The target is a putative quinol monooxygenase from Sphingomonadaceae: MHALFLTHSSTPGRRDELEAVWRRHMMPAIDANDGHLVYIYSFGTDPDTVGAFQLYRSKEDADAFVQSPAYLAYLNEARPLLAHDPDVTILEPRWVKGA

The starting binder is an antibody Fv: VH: QVQLQQSDAELVKPGASVKISCKASGYFFALGIFHWVKQKPEQGLEWIGYIKLIDGSAKYNEKFKGKATLTADKSSSTAYMQLNSLTSEDSAVYFCKMFAYMYWGQGTTLTVSS VL: DIVMTQSQKFMSTSLGNRVSVTCKASQNIGEYLAWFQQKPGQSPKTLIYSASNRDSGVPDRFTGSGSGTDFTLTINNVQSEDLAEYFCQQAKSSPWTFGGGTKLEIK

Folding the sequences together gives this model.
Amino acid sequence: MHALFLTHSSTPGRRDELEAVWRRHMMPAIDANDGHLVYIYSFGTDPDTVGAFQLYRSKEDADAFVQSPAYLAYLNEARPLLAHDPDVTILEPRWVKGA
Amino acid sequence: QVQLQQSDAELVKPGASVKISCKASGYFFALGIFHWVKQKPEQGLEWIGYIKLIDGSAKYNEKFKGKATLTADKSSSTAYMQLNSLTSEDSAVYFCKMFAYMYWGQGTTLTVSS
Amino acid sequence: DIVMTQSQKFMSTSLGNRVSVTCKASQNIGEYLAWFQQKPGQSPKTLIYSASNRDSGVPDRFTGSGSGTDFTLTINNVQSEDLAEYFCQQAKSSPWTFGGGTKLEIK
């Protein structure tokens, strides 16, 4: 298993637009992807912050998804809505409940 | 608007090594993955491998293990490919590309000649 | 390894015609296929991703179709600037293999 945690910062006032882009491209692709064991898309308490926790079946599945057509379409539409590059933390799961 | 700038063409002798660079500029994401591709004249494209910028981990096509070594410098957003023990079969244009499909470097021509 | 086969190495056509470039995968790759155009002396340029989605700035006369193992790039109303080589690539699994290419000539 392989995990990622991403934090995105939208430009001020545009977090709902960023979510709409994610729902259009990412949500259907994630839902259809057997390589995703868990995906949690969350708003932060800061109005411009989004956090995304991802648990993949393998590192290879993670690498494939971030190179997938849906991910590329998401990035192209999301880019003007982001304040800066997302922060990315790579995680190795040691214990998982419910996955 | 990611742009990939590769290092200049190289003319080298058999047995030497060469290191080709690929620098990403413009709006850049932390999950940058650099792919390397070989194209010989009048032949198709061969995938060499990729390197992840964030942690420097690489994956190779088995055909190129021992021939190619991929490294990256996160602080400069630059990927490198070293080719060892060069022969005339290594004469080709080498491309870097990012995100599998969308961004290609301009190519680096390698000529291995006595 | 997934073998990508472009059975036509060369094609010749006239301005305004319709041409189809085919690509066959040795196993099911879903829609994980891209098409590239490479003009002489240039780097490849992405035309199609996800089998059927045109990249930004690609003219409507380029269309991609297919899924699974059989894929087609169709060029309608061929223009003189379409003189190029066309490659497919699968993105389903490593190694990320390419088709052998199809050179399009315009009479």
């Amino acid at each position: 298993m392989h995990a990622l945690f991403l934090t995105h910062s939208s430009t001020p006032g545009r977090r709902d637009e960023l979510e709409a882009v994610w729902r259009r491209h990412m949500m259907p692709a994630i839902d259809a992807n057997d390589g995703h064991l868990v995906y949690i898309y969350s708003f932060g308490t800061d109005p411009d912050t989004v956090g995304a926790f991802q648990l993949y079946r393998s590192k290879e599945d993670a690498d494939a998804f971030v190179q997938s057509p849906a991910y590329l379409a998401y990035l192209n539409e999301a880019r003007p809505l982001l304040a800066h590059d997302p922060d990315v933390t790579i995680l190795e799961p040691r214990w998982v409940k419910g996955a | 608007q990611v742009q990939l700038q590769q290092s200049d063409a190289e003319l080298v002798k058999p047995g030497a090594s060469v290191k080709i660079s690929c620098k990403a500029s413009g709006y850049f994401f932390a999950l940058g993955i650099f792919h390397w591709v070989k194209q010989k004249p009048e032949q198709g494209l061969e995938w060499i491998g990729y390197i992840k910028l964030i942690d420097g981990s690489a994956k190779y096509n088995e055909k190129f293990k021992g021939k190619a070594t991929l490294t990256a410098d996160k602080s400069s957003s630059t990927a490198y490919m070293q080719l060892n023990s060069l022969t005339s079969e290594d004469s080709a244009v080498y491309f870097c590309k990012m995100f599998a499909y969308m961004y290609w470097g301009q190519g680096t021509t390698l000529t291995v000649s006595s | 390894d997934i073998v990508m086969t472009q059975s036509q190495k060369f094609m010749s056509t006239s301005l305004g015609n319709r041409v189809s470039v085919t690509c066959k995968a040795s196993q099911n790759i879903g829609e994980y296929l891209a098409w590239f155009q490479q003009k002489p002396g240039q780097s490849p340029k992405t035309l199609i991703y996800s089998a059927s989605n045109r990249d930004s700035g690609v003219p409507d006369r380029f269309t991609g179709s297919g899924s699974g193992t059989d894929f087609t790039l169709t060029i309608n109303n061929v223009q003189s600037e379409d003189l190029a080589e066309y490659f497919c690539q699968q993105a389903k699994s490593s190694p990320w293999t390419f088709g052998g290419g199809t050179k399009l000539e315009i009479k």

The site spans a largely helical stretch from K59 to R79, a loop at D85 and P86, and a strand from V88 to I90. Target residues carry no prefix, while H: and L: mark the antibody's heavy and light chains, each numbered sequentially. Every structure and binding outcome here comes from a model, and none has been measured.

## Round 1

H:H35 hydrogen-bonds to Q67, H:D55 rests against I90, and H:Y101 against L72. What follows from H:H35->F/H:D55->Y/H:Y101->D?

Predicted binding is reduced, and no reliable pose emerges. Phenylalanine cannot keep histidine's hydrogen bond, and aspartate is a poor partner for leucine, so either may contribute.

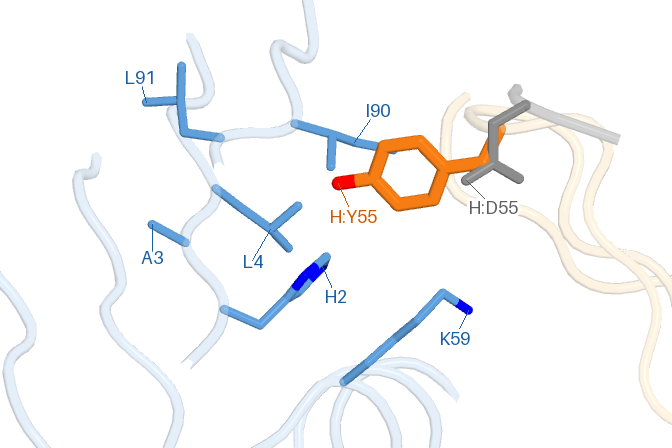
H:D55->Y overlaid on the parent's pose near K59 and I90, with the old side chain gray, the new one orange and target residues blue. Dashes in these pictures mark polar contacts in a single prediction; the discussion ignores those that don't recur across predictions.

## Round 2

The framework residue L:Y49 only grazes A73. Does L:Y49->W make a difference?

The mutation is predicted to be neutral and is not kept. Tryptophan reaches L72, A73 and N76, but touching more surface need not bring a gain.

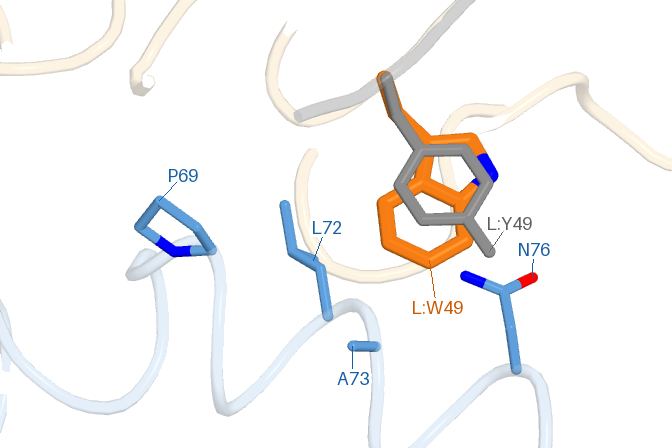
L:Y49->W near L72, A73 and N76, with the old binder overlaid on the new pose.

## Round 3

H:Y27 lies against R79, H:D55 against I90 and L:S50 against P69, while H:K52 forms a salt bridge with D63 close to the like-charged K59. How does H:Y27->D/H:K52->E/H:D55->L/L:S50->L fare?

It is inferior by the score, with no dependable pose. Glutamate may be repelled by D63, though the other mutations could matter as much.

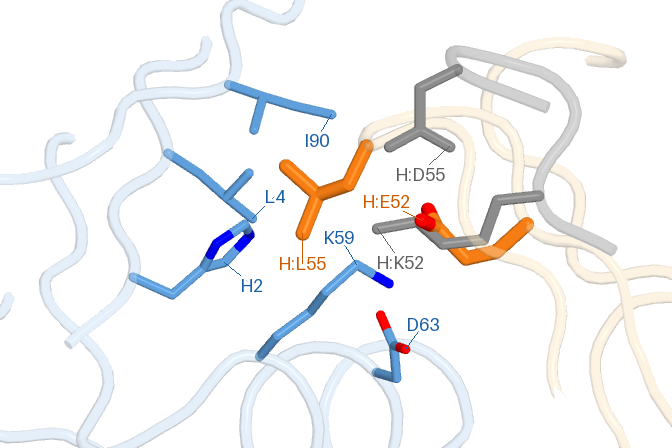
H:D55->L/H:K52->E overlaid on the parent's pose near K59, D63 and I90.

## Round 4

Can H:H35->D stand in for the histidine that hydrogen-bonds to Q67?

The modelled interface deteriorates sharply, and the binder's placement becomes uncertain. Aspartate is shorter and charged, so it may miss Q67 and be costly to bury. Like phenylalanine earlier, it probably cannot reproduce histidine's bond.

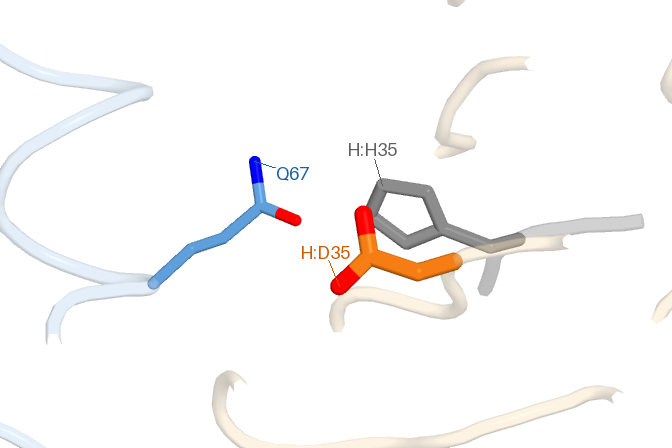
H:H35->D beside Q67.

## Round 5

H:I54 contacts V88 and I90, and H:F99 contacts L72 and L75. H:K59 barely reaches E60, and L:Y49 barely reaches A73. What does H:I54->G/H:K59->E/H:F99->P/L:Y49->E do?

The set is predicted to be deleterious and yields no trustworthy pose. Plausible causes include stripping bulk from two hydrophobic patches and placing an acid near E60.

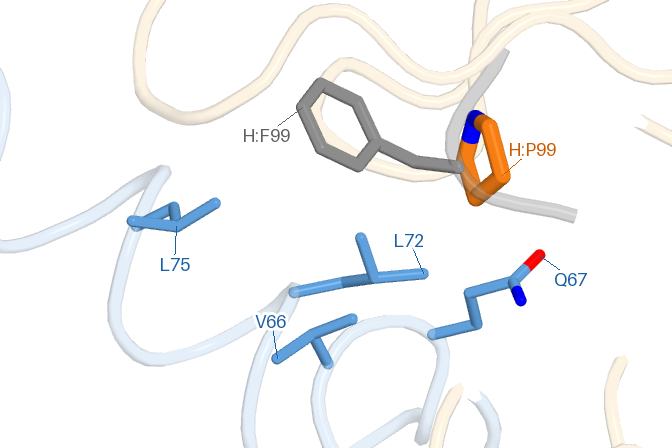
H:F99->P among V66, Q67, L72 and L75.

## Round 6

H:L31 sits on V88, H:I54 on V88 and I90, and L:W96 on Q67. Where does H:L31->E/H:I54->P/L:W96->L lead?

Predicted binding is greatly reduced, and the model cannot settle on a pose. A charge beside V88, a proline-constrained loop and a smaller cover for Q67 are all possible explanations.

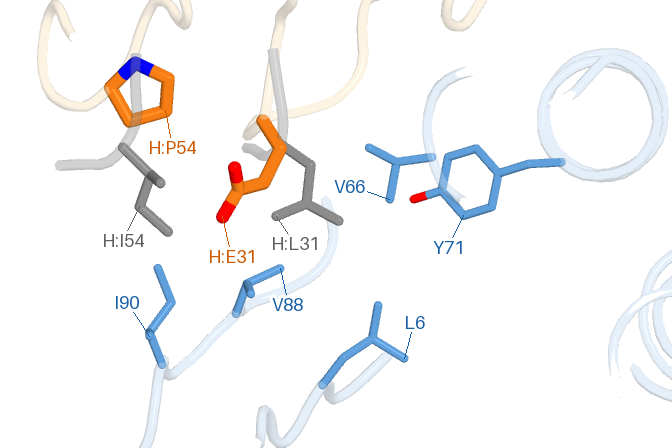
H:L31->E/H:I54->P near V66, Y71, V88 and I90.

## Round 7

H:F28 just brushes D85. What comes of adding a hydroxyl with H:F28->Y?

Predicted binding is essentially unchanged, so the parent sequence stays. H:Y28 hydrogen-bonds to D85, and L:Y49 picks up N76. The new bond uses the binder's backbone, which suggests that this side chain matters little.

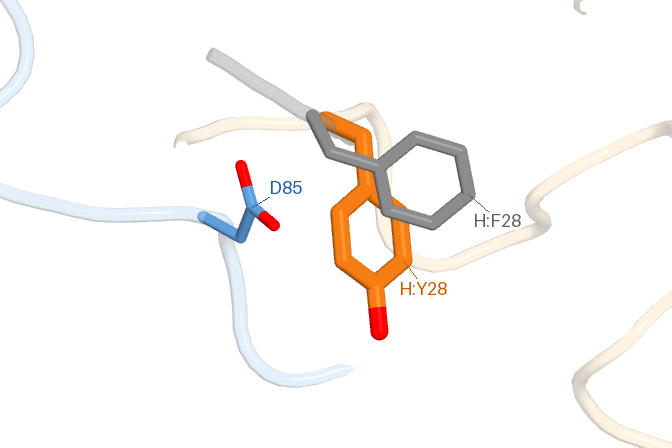
H:F28->Y beside D85.

## Round 8

H:Y50 donates a hydrogen bond to D63. How does the site respond to H:Y50->D?

The variant is inferior by the score and lacks a convincing pose. It probably suffers from losing the tyrosine and bringing a negative charge toward D63.

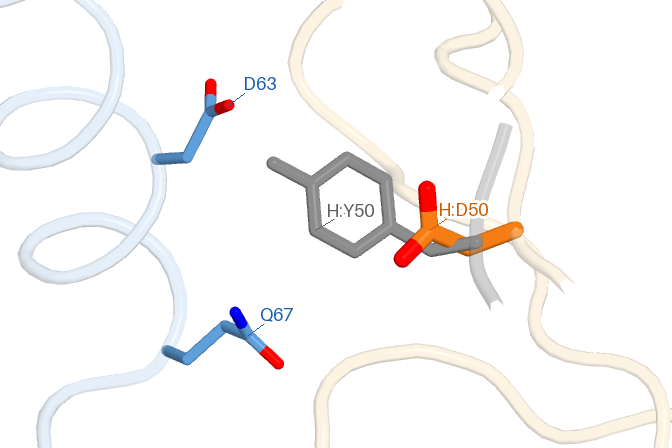
H:Y50->D near D63 and Q67.

## Round 9

H:F28 skims D85, H:I33 touches Q67, H:I54 covers V88 and I90, and H:F99 meets L72 and L75. What happens with H:F28->T/H:I33->F/H:I54->Y/H:F99->W?

The modelled interface improves, and this becomes the parent sequence. H:F33 spans D63, V66 and Q67, while H:W99 lies against Q67 and L72. H:Y54 keeps only I90, H:D55 loses that contact, and H:T28 still skims D85. Larger rings may fit more snugly around Q67, but no single mutation can be credited.

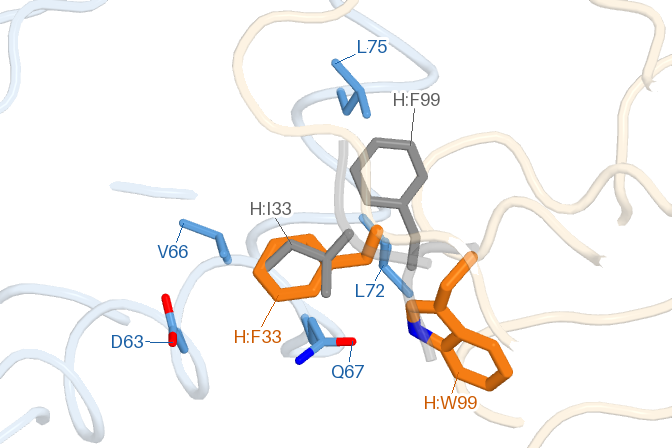
H:I33->F/H:F99->W among D63, V66, Q67, L72 and L75.

## Round 10

In this parent sequence, H:L31 contacts V88, and H:Y50 grazes D63 and Q67. L:Y32 covers S68 and P69, and L:Y49 covers L72, A73 and N76. What is the effect of H:L31->N/H:Y50->A/L:Y32->Q/L:Y49->R?

The combination is predicted to be strongly deleterious, leaving no reliable pose. Three rings and a leucine give way to small or polar side chains, probably a poor match for V88, P69 and L72.

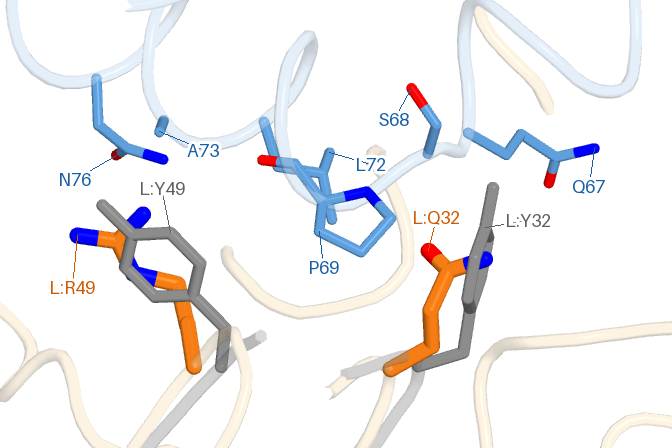
L:Y49->R/L:Y32->Q overlaid on the parent's pose near S68, P69, L72, A73 and N76.

## Round 11

L:Y32 and L:Y49 make those same contacts, while L:K92 has no steady partner on the target. How does L:Y32->F/L:Y49->W/L:K92->D compare?

Predicted binding is reduced. L:W49 retains tyrosine's partners and H:L31 gains V66, but L:F32 holds only P69, H:W99 loses L72, and L:S50 loses P69. The binder may have shifted, though the contacts do not reveal which mutation is responsible.

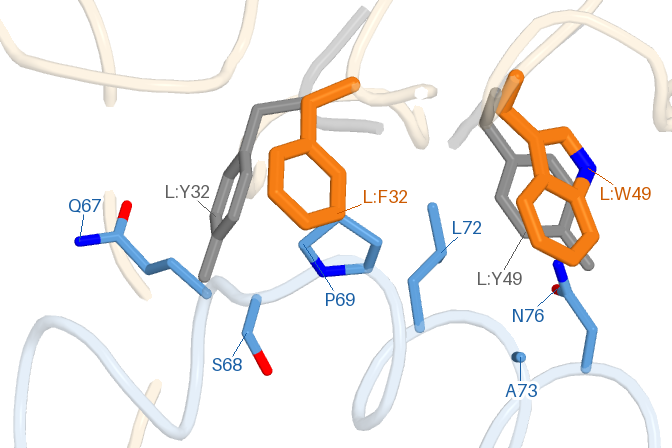
L:Y49->W/L:Y32->F near S68, P69, L72, A73 and N76.

## Round 12

L:S50 rests against P69. What if L:S50->G removes its side chain?

The mutation is predicted to be beneficial and enters the parent sequence. Glycine hardly touches P69, so added contact is not the explanation. It may relieve crowding or let the loop relax, consistent with leucine's presence here in an unsuccessful round.

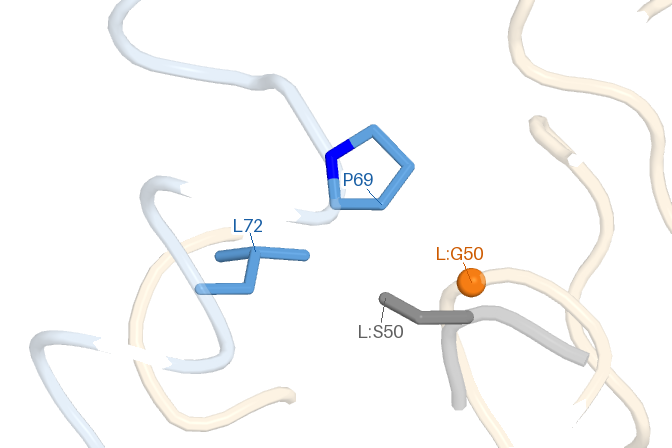
L:S50->G near P69 and L72.

## Round 13

H:K52 still pairs with D63 near K59, L:Y32 covers S68 and P69, and L:Y49 contacts L72 and A73. What does H:K52->L/L:Y32->F/L:Y49->W bring?

It is superior by the score, and all three mutations are carried forward. H:L52 only brushes K59, D63 and I90, L:F32 keeps both partners, and L:W49 adds P69. Elsewhere H:F29 gains P86, H:Y101 loses L75, and H:Y103 loses its hydrogen bond to R79.

Removing repulsion from K59 may outweigh the lost salt bridge. The same light-chain pair appeared in round 11, so its effect probably depends on the accompanying residues, here H:L52, L:G50 and L:K92.

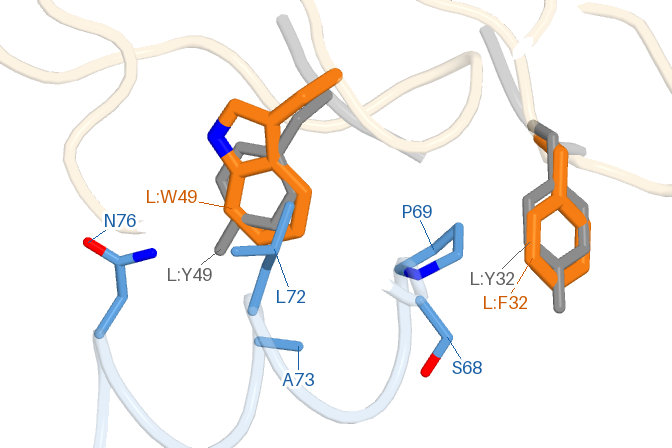
L:Y49->W/L:Y32->F beside S68, P69, L72, A73 and N76.

## Round 14

H:Y50 lightly touches D63 and Q67, H:S57 hydrogen-bonds to K59, and L:F32 lies on S68 and P69. How much does H:Y50->F/H:S57->T/L:F32->Y matter?

The modelled interface deteriorates severely. H:F50 grazes only Q67, H:T57 touches K59 without the hydrogen bond, and L:Y32 keeps both contacts. L:W49 trades P69 for N76, and H:Y101 regains L75. The lost bond may contribute, but these modest shifts hardly explain so large a drop.

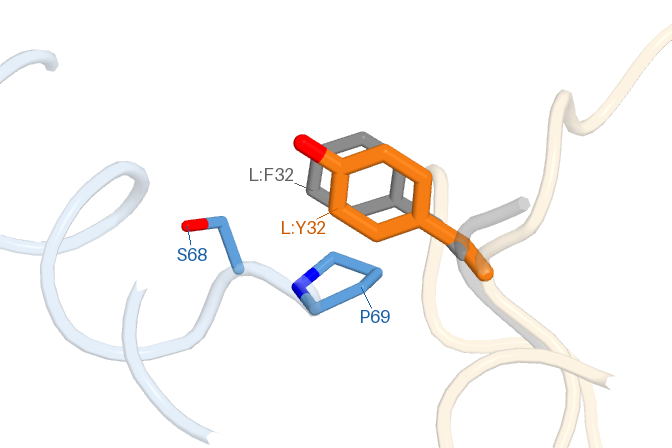
L:F32->Y beside S68 and P69.

## Round 15

H:F29 nestles among Y71, D85, P86 and V88, and L:F32 covers S68 and P69. H:S57 bonds to the target's K59, while H:K59 forms a salt bridge with E60. What results from H:F29->W/H:S57->R/H:K59->R/L:F32->L?

The variant is far inferior by the score. H:W29 adds L75, H:R57 touches K59 and pairs with D63, H:R59 keeps the E60 bridge, and H:Y50 bonds to D63. However, L:L32 loses S68, H:W99 loses L72, and H:D55 loses its salt bridge to K59. Arginine may disturb the polar network around K59, though its effect is not isolated.

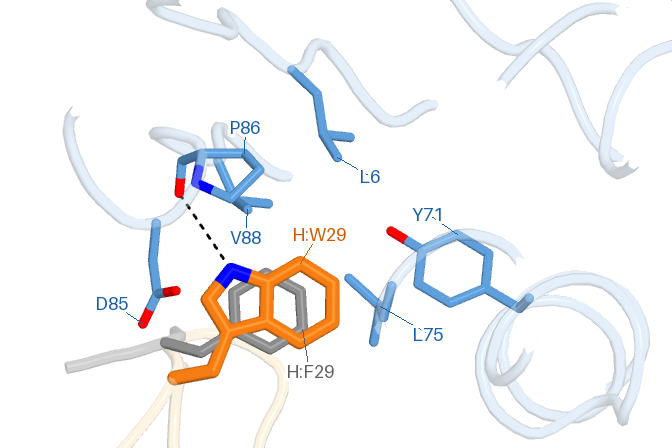
H:F29->W among Y71, L75, D85, P86 and V88.

## What the target favors

The best design comes from round 13 and combines H:F28->T/H:I33->F/H:K52->L/H:I54->Y/H:F99->W with L:Y32->F/L:Y49->W/L:S50->G. Its predicted binding is greatly improved over the start, with moderate confidence in the modelled interface.

Its sequence is: VH: QVQLQQSDAELVKPGASVKISCKASGYTFALGFFHWVKQKPEQGLEWIGYILLYDGSAKYNEKFKGKATLTADKSSSTAYMQLNSLTSEDSAVYFCKMWAYMYWGQGTTLTVSS VL: DIVMTQSQKFMSTSLGNRVSVTCKASQNIGEFLAWFQQKPGQSPKTLIWGASNRDSGVPDRFTGSGSGTDFTLTINNVQSEDLAEYFCQQAKSSPWTFGGGTKLEIK

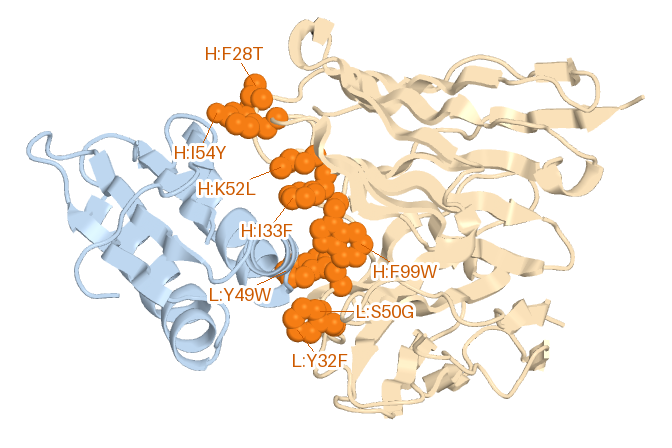
The final complex, with the target pale blue, the binder pale orange and side chains that differ from the start as orange spheres.

The predictions favor histidine at H:35 to hydrogen-bond with Q67, which is also flanked by aromatics at H:33, H:99 and L:96. Along P69, L72 and A73, they favor rings at L:32 and L:49 with glycine at L:50. Hydrophobic H:F29, H:L31 and H:Y54 cover the patch from P86 to I90. At the charged edge, H:D55 and H:S57 engage K59, H:K59 pairs with E60, and H:52 is uncharged.

The clearest substitutions to avoid are aspartate at H:35 and at H:50, where tyrosine is preferred. Evidence from combined mutations also argues, less firmly, against replacing the hydrophobic contacts with small or polar residues, or disturbing the serine that bonds to K59.